# Residue replacements in an antibody Fv against a response regulator

The target was a response regulator transcription factor from a Solirubrobacterales bacterium.

Target sequence: MPCEAAHARLDLARVLRSLAQDKAARREERQAAHTLQRLGAARTVLARATGQSGELSARELEVLSLVAKGLSDREIAQRLALSPHTVHRHVSNILVRLGESSRTAAVAHATHQGLL

Starting Fv, numbered sequentially along each chain: VH: QVQLKESGPGLVAPSQSLSITCTVSGFSRTNSQDHWVRQPPGKGLEWLGVIKPLGNTHYNSALMSRVSISKDNSKSQVFLKMKSLQTDDTAMYYCARVYVRGGRDPRQSMYWGQGTSVTVSS VL: QAVVTQESALTTSPGETVTLTCRSSTGIDPDGPYVNWVQEKPDHLFTGLIGGTSNRNPGVPARFSGSLIGDKAALTITGAQTEDEAIYFCALWDRHPFVFGGGTKLTVL

Computed backbone of the complex, before any changes:
């Protein structure tokens, strides 16, 4: 799907930035924006990419810090006295808030922003 | 509205320790870093260190043996402690908060306290 | 460690556009280090103007804008006013240490 391909380009752009490849990241972002604009979805995705709240709750930040230390969802659940299902939901919410598609990318994002 | 206010001793004798308290009001600290910065008379700004939301700290490498930053979440306070002060530690001392909003278009805003004057003199 | 360089002084007139620059020995680009611009007015009053290289703080007048120009960060004041006479610091943030420039004294005559 072109919309999914555009979101994949935005994810790639974030990885490229984490590798200090800014020029390539900007190219991927321009391609994604062009595609989304053509499909009529650009306003929603760009708002999410450019202005959607990336604030983490205190619990979400705690969960992400443990992900960064390499703990599994089960280990995190035990550490925080939560169910594994609750931890999975926190991880999913973190990905949405940060606009990331993986745990590793979310950790890199938060570290780069000085949250961790 | 974010507001920061430093409270410190004003005058400190050489070789003694300095403690300054920053009281912060406004939005949640979970997405904020708290920094300490000083400005000696007639000079530029010198960064002292930072405490991150979960308590990790980083310090200016030239000062790290003498500087400690901590916080008390229940009181919305951030603390600077420095030991072994000398006259060249005389400066205005500021706390500053960096609010961070992540996502694909990340944003940062820096807010400063009014500063507190510290004079190191015998 | 990065060395951050700013003009020592600039002079402009009311209504003019002036651009202050900030260069880092280790480089500046859209993904970092992020650049913050801070205004110092008399009696040690510091106000954050720009964070994240281009994000204007709430309440900061629209005449202030931050950008990248080549390998430099820039603070542009479009239509300078007499109350803009101040010292302007750029501060590079790369994850945790801030590195401050020496400050630019802006005179508005």
């Amino acid at each position: 799907m072109p919309c999914e391909a555009a979101h994949a380009r935005l994810d790639l752009a974030r990885v490229l930035r984490s590798l200090a490849q800014d020029k390539a990241a900007r190219r991927e972002e321009r391609q994604a924006a062009h595609t989304l604009q053509r499909l009529g979805a650009a306003r929603t995705v760009l708002a999410r990419a450019t202005g959607q709240s990336g604030e983490l709750s205190a619990r979400e930040l705690e969960v992400l810090s443990l992900v960064a230390k390499g703990l599994s969802d089960r280990e995190i659940a035990q550490r925080l006295a939560l169910s594994p299902h609750t931890v999975h939901r926190h991880v999913s919410n973190i990905l949405v808030r940060l606009g990331e598609s993986s745990r590793t990318a979310a950790v890199a994002h938060a570290t780069h922003q000085g949250l961790l | 509205q974010v507001q920061l206010k430093e409270s410190g001793p004003g005058l400190v004798a050489p070789s003694q320790s300095l403690s300054i308290t920053c009281t912060v009001s406004g939005f949640s600290r979970t997405n904020s870093q708290d920094h300490w910065v000083r400005q000696p008379p007639g000079k530029g700004l010198e960064w002292l260190g930072v405490i991150k939301p979960l308590g990790n700290t980083h310090y200016n490498s030239a000062l790290m043996s003498r500087v400690s930053i901590s916080k008390d979440n229940s009181k919305s306070q951030v603390f600077l402690k420095m030991k072994s002060l000398q006259t060249d530690d005389t400066a205005m001392y500021y706390c500053a908060r960096v609010y961070v909003r992540g996502g694909r278009d990340p944003r940062q805003s820096m807010y400063w306290g009014q500063g507190t004057s510290v004079t190191v003199s015998s | 460690q990065a060395v951050v360089t700013q003009e020592s002084a600039l002079t402009t007139s009311p209504g003019e556009t002036v651009t202050l620059t900030c260069r880092s020995s280790t480089g500046i680009d859209p993904d970092g280090p992020y650049v913050n611009w801070v205004q110092e007015k008399p009696d040690h009053l510091f106000t954050g103007l720009i964070g994240g290289t281009s994000n204007r703080n709430p309440g900061v007048p629209a005449r202030f804008s931050g950008s990248l120009i080549g390998d430099k960060a820039a603070l542009t004041i479009t239509g300078a006013q007499t109350e803009d006479e101040a010292i302007y610091f750029c501060a590079l943030w790369d994850r945790h240490p801030f590195v401050f420039g020496g400050g630019t004294k802006l005179t508005v005559l």

All structures and binding outcomes described here were predicted computationally rather than measured.

## Design 1

The starting Fv, the first template, received four VH replacements: T to K at position 30, L to D at 54, Y to V at 99 and G to S at 102. T30 had hydrogen-bonded to the target L56 backbone and Y99 to target E55. L54 had rested against target L61 and E62, while G102 made only glancing contacts.

Computed binding went down sharply, and no reliable pose emerged. An aspartate near target E62 may have been repelled, but its effect was not isolated.

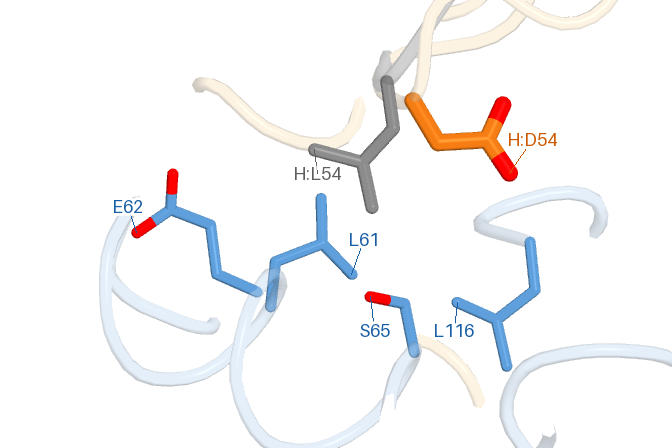
VH L to D at position 54, overlaid on the template pose near target L61, E62, S65 and L116, with the old side chain gray, the new orange and the target blue. The close-ups each come from a single predicted structure, whose polar contacts are dashed; the text goes by what most predictions agree on, which may be fewer bonds.

## Design 2

VH V to A at position 100 was paired with VL D to Y at position 31. V100 had contacted target Q113 and L115, and the D31 backbone had hydrogen-bonded to target H112.

Predicted affinity was lower. A100 no longer reached target L115, Y31 only grazed the target, and VL Y34, W93 and R95 each lost a contact. A shorter side chain at VH 100 plausibly loosened the packing, although the bulky tyrosine may have contributed.

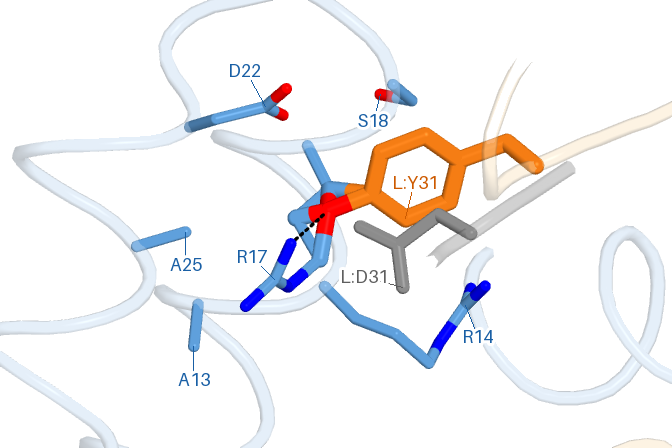
VL D to Y at position 31, with target residues including R14 and R17.

## Design 3

VH was changed from P to Q at position 53 and D to N at 105. P53 had lain against target L115, whereas D105 had no stable contact.

The calculation strongly disfavored the pair and could not place the Fv with confidence. Proline may have supplied both nonpolar contact and a suitable CDR-H2 shape.

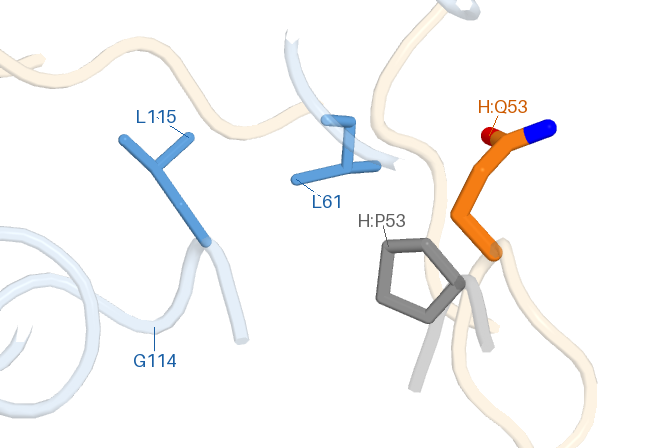
VH P to Q at position 53, beside target L61, G114 and L115.

## Design 4

The VH replacements were L to T at position 54 and V to A at 100. L54 had touched target L61 and E62, and V100 target Q113 and L115.

Predicted binding was greatly reduced. In a shifted pose, T54 met target L61 and S65, A100 scarcely reached target Q113, and VH N31 lost its hydrogen bond to the target L56 backbone. Shrinking both side chains probably removed too much nonpolar surface.

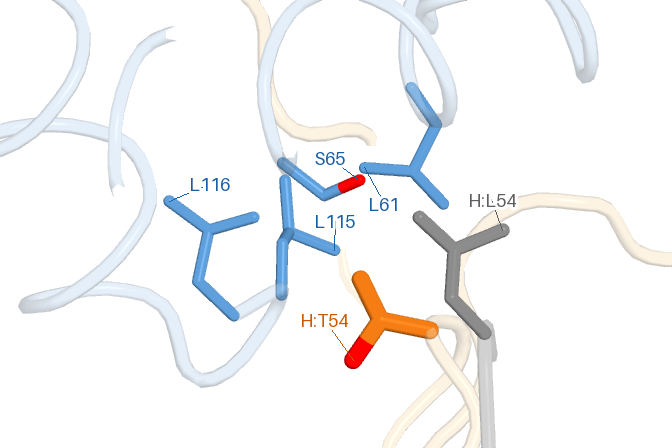
VH L to T at position 54, with the template overlaid on the new pose near target L61, S65, L115 and L116.

## Design 5

VH N to L at position 56 accompanied VL D to N at position 31. N56 had brushed target L116, and the D31 backbone had bonded to target H112.

The pair was predicted to be harmless but brought no gain, so the template was retained. Both new residues touched the target only lightly, and VL R95 lost contact with target H112, suggesting that these peripheral interactions mattered little.

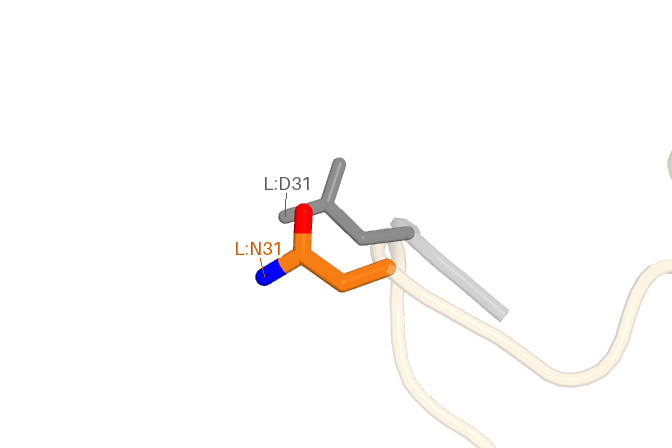
VL D to N at position 31, with the template overlaid on the new pose and no target residue near enough to draw.

## Design 6

VH L to F at position 54 was combined with three VL replacements: P to E at 30, W to L at 93 and R to N at 95. L54 had contacted target L61 and E62, W93 target H112 through G114, and R95 target H112. P30 had no steady partner.

Predicted affinity was far lower, with no dependable pose. Loss of the broad tryptophan surface and crowding by phenylalanine were both possible causes.

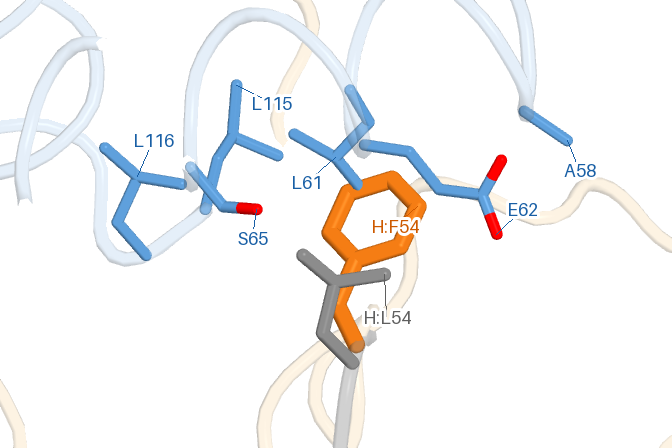
VH L to F at position 54, overlaid on the template pose near target residues including L61, E62 and L115.

## Design 7

VH received N to L at position 31, L to Y at 54 and R to W at 101, and VL received R to K at 95. N31 had bonded to the target L56 backbone and touched target E55 and L115. L54 had met target L61 and E62, R101 had skimmed the region around target G54, and R95 had met target H112.

The set was predicted to be very harmful, and the pose was uncertain. Leucine cannot reproduce asparagine's side-chain hydrogen bond, and the added rings may have fitted poorly.

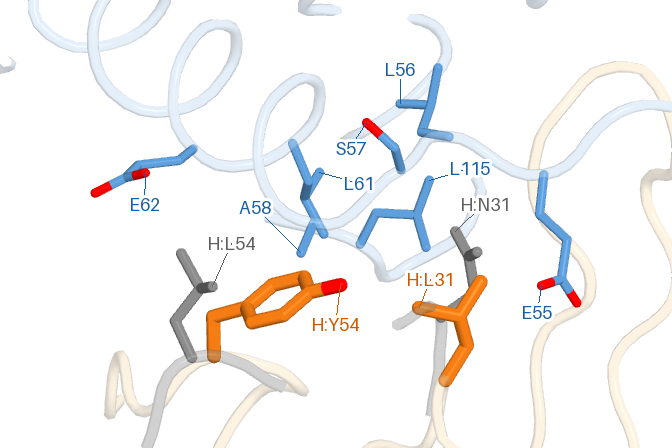
VH N to L at position 31 and L to Y at 54, with target residues including E55, L56, L61 and E62.

## Design 8

Adjacent VH residues were replaced: P to L at position 53 and L to F at 54. The proline had touched target L115, and the leucine target L61 and E62.

Computed binding went down steeply, leaving no credible pose. Since both replacements were nonpolar, this loop probably needed a particular shape as well as hydrophobicity.

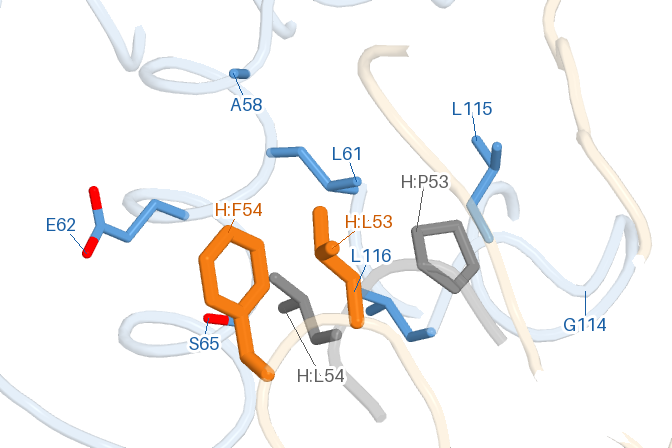
VH P to L at position 53 and L to F at 54, with target residues including L61, E62 and L115.

## Design 9

This design carried VH P to I at position 53 and R to K at 104. P53 had contacted target L115, while R104 had rested on target G99 and bonded to its backbone.

Predicted binding was much reduced, and the complex could not be modelled confidently. Proline loss was again a suspect, although lysine also lacks arginine's hydrogen-bonding geometry.

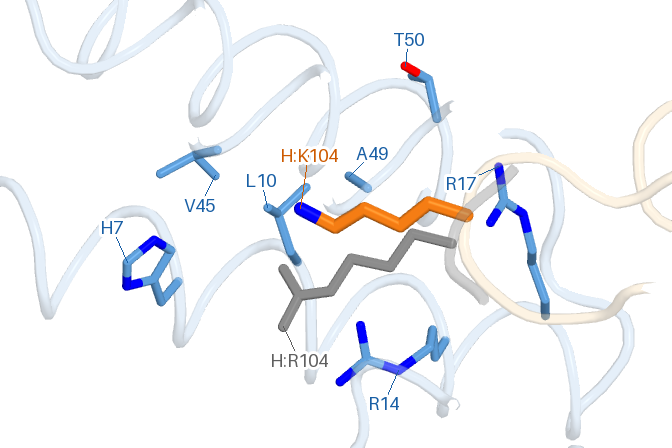
VH R to K at position 104, overlaid on the template pose with target residues including H7, L10, R14 and V45.

## Design 10

The replacements were VH T to L at position 30, P to R at 53 and R to P at 104, plus VL P to V at 30. T30 and R104 had bonded to the backbones of target L56 and G99, respectively. P53 had touched target L115, and VL P30 had no consistent contact.

The design was heavily disfavored by the calculation. The Fv moved, bringing L30 to target E55 and R53 to target A58 and L61, while P104 made only faint contacts and V30 no steady ones. VH Q33 and K52 stopped packing against target G114, perhaps because removing one proline and adding another reshaped the loops.

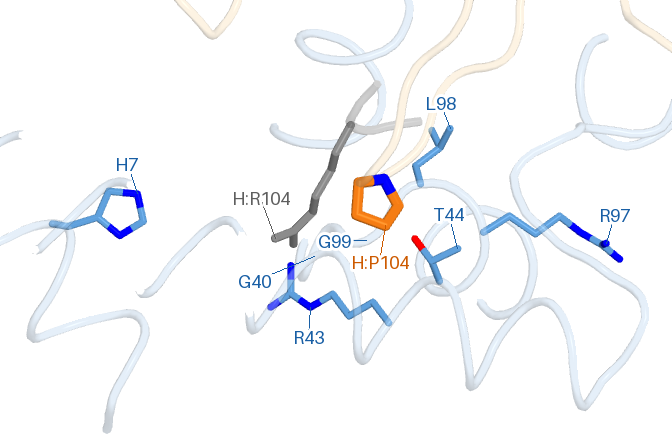
VH R to P at position 104, with target residues including R97, L98 and G99.

## Design 11

VH V to I at position 100 was paired with VL D to T at position 31. V100 had packed against target Q113 and L115, and the D31 backbone had bonded to target H112.

Predicted binding was improved, and this design became the template. In an adjusted pose, I100 spanned target Q113, G114 and L115, while T31 only brushed target H112. VH Q108 and VL Y34 gained hydrogen bonds to the backbones of target Q113 and H112, respectively, and VL P33 met target Q113, although some earlier contacts lapsed. Isoleucine probably filled this site better than valine or alanine, but the VL replacement may have shared the credit.

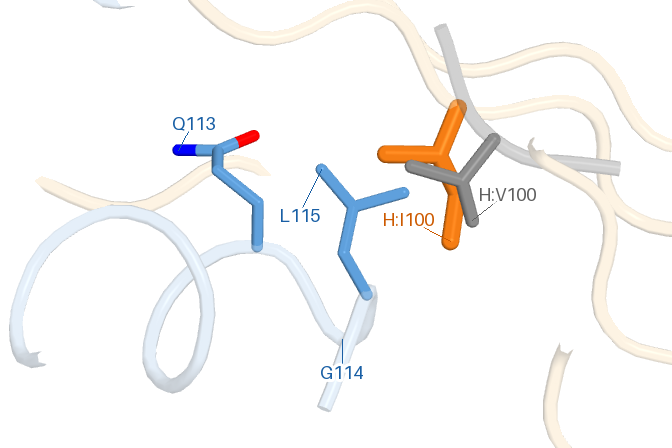
VH V to I at position 100, beside target Q113, G114 and L115.

## Design 12

The new template received VH T to R at position 30, S to Y at 32 and G to L at 102, plus VL H to N at 96. In that template, T30 had touched target S57 and A58, and G102 had formed a backbone-to-backbone hydrogen bond with target G54. S32 and H96 had no stable contacts.

Computed binding went up, and all four replacements were carried forward. L102 kept the backbone bond and nestled among target L56, L98, H109, Q113 and L115. The other new residues made little or no contact, so filling this leucine-rich pocket was the likeliest explanation.

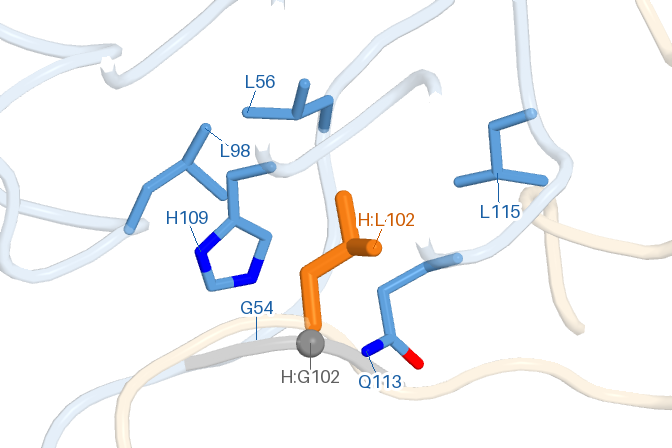
VH G to L at position 102, with the template overlaid on the new pose among target G54, L56, L98, H109, Q113 and L115.

## Design 13

VH L to Q at position 102 was combined with VL P to K at position 30. L102 had occupied the pocket and bonded to target G54, whereas P30 had no steady contact.

Predicted affinity was much lower. The pose changed, and Q102 lost the backbone bond and packed only against target E55 and L98. K30 found no lasting partner. A polar amide was probably a poor match for the leucine lining.

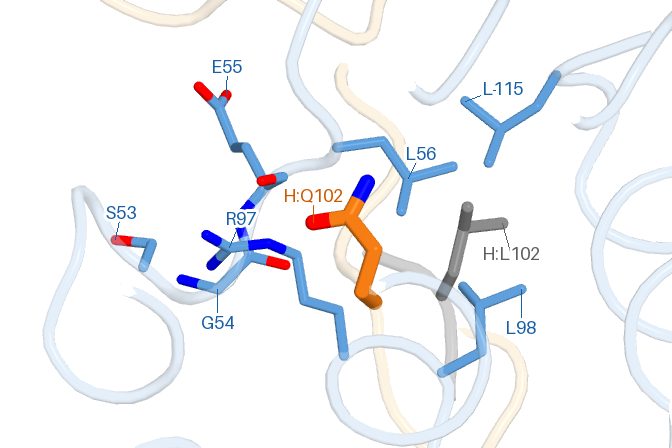
VH L to Q at position 102, with the template overlaid on the new pose near target residues including E55, L56, L98 and L115.

## Design 14

VL was changed from D to Y at position 94 and P to T at 97. Neither original residue had touched the target consistently.

The pair was predicted to be helpful and entered the template. Neither new residue made steady contact, but VH Q108 gained a further hydrogen bond to target Q113. Direct contacts did not explain the gain, which may have arisen through CDR-L3 conformation.

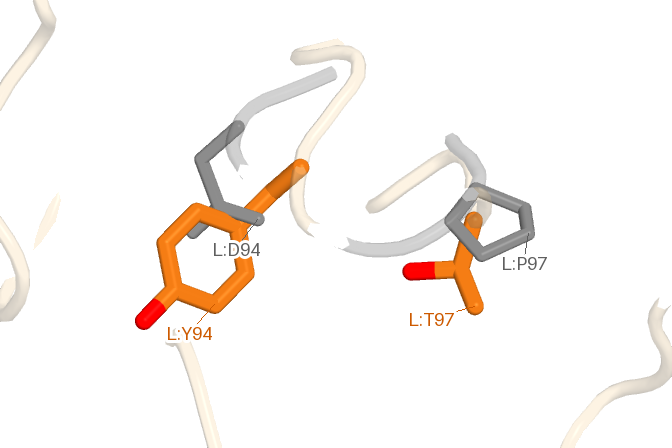
VL D to Y at position 94 and P to T at 97, with the template overlaid on the new pose and no target residue within drawing range.

## Design 15

VH received N to Y at position 31 and I to Y at 100. N31 had contacted target E55 and L115 and bonded to the target L56 backbone. I100 had lain against target Q113 and L115.

Predicted binding was greatly reduced, and the template was kept. Y31 retained the hydrogen bond and touched target L61 and L115. Y100 exchanged target Q113 for G114 and bonded to the target L115 backbone. Elsewhere, VH R29 and R30 lost interactions with target E55, and VH P53 with target L61. The larger rings may have disturbed neighboring packing enough to outweigh the new bonds.

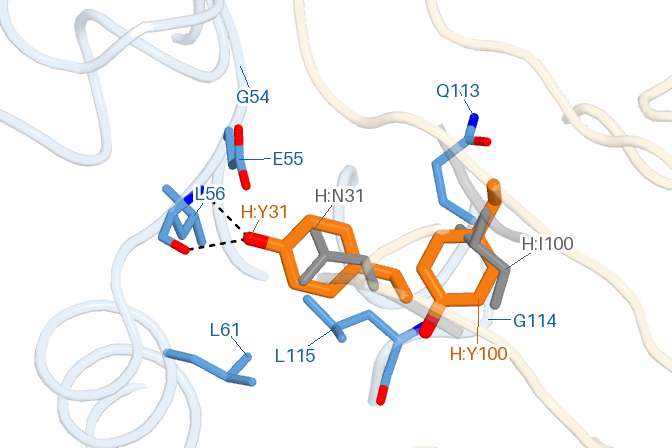
VH N to Y at position 31 and I to Y at 100, with target residues including E55, L56, Q113 and L115.

## Final design and target preferences

Design 14 was the best overall, with a confidently modelled interface and far higher predicted affinity than the starting Fv.

Final sequence: VH: QVQLKESGPGLVAPSQSLSITCTVSGFSRRNYQDHWVRQPPGKGLEWLGVIKPLGNTHYNSALMSRVSISKDNSKSQVFLKMKSLQTDDTAMYYCARVYIRLGRDPRQSMYWGQGTSVTVSS VL: QAVVTQESALTTSPGETVTLTCRSSTGIDPTGPYVNWVQEKPDHLFTGLIGGTSNRNPGVPARFSGSLIGDKAALTITGAQTEDEAIYFCALWYRNTFVFGGGTKLTVL

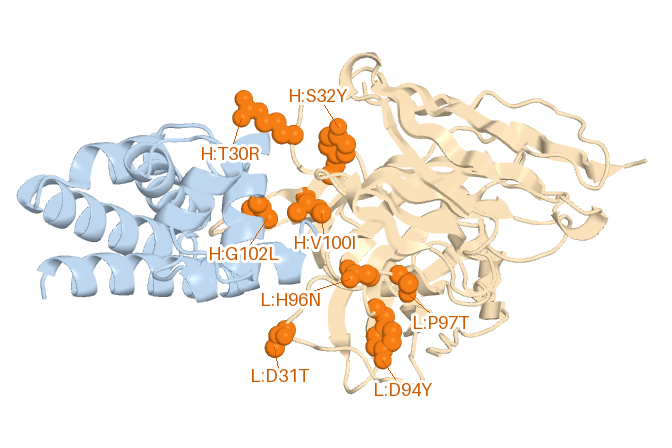
The final complex, with the target pale blue, the Fv pale orange and side chains that differ from the start as orange spheres.

The predictions favored medium-sized aliphatic side chains in CDR-H3: isoleucine at VH 100 against target Q113 and L115, and leucine at VH 102 among target L56, L98 and L115. They also favored keeping VH P53 and L54 beside target L61. Every design that replaced either was strongly disfavored, although each carried other replacements too.

Around this core, the favored design used polar VH N31, Q33, K52 and Q108 to hydrogen-bond to the target backbone at L56, G114, L116 and Q113, respectively, while aromatic VL Y34 engaged target H112. VH 56 and VL 31 appeared more tolerant. The calculation disfavored designs with alanine or tyrosine at VH 100, glutamine at VH 102, or leucine or tyrosine at VH 31, suggesting that fit in the core mattered more than added bulk or extra hydrogen bonds.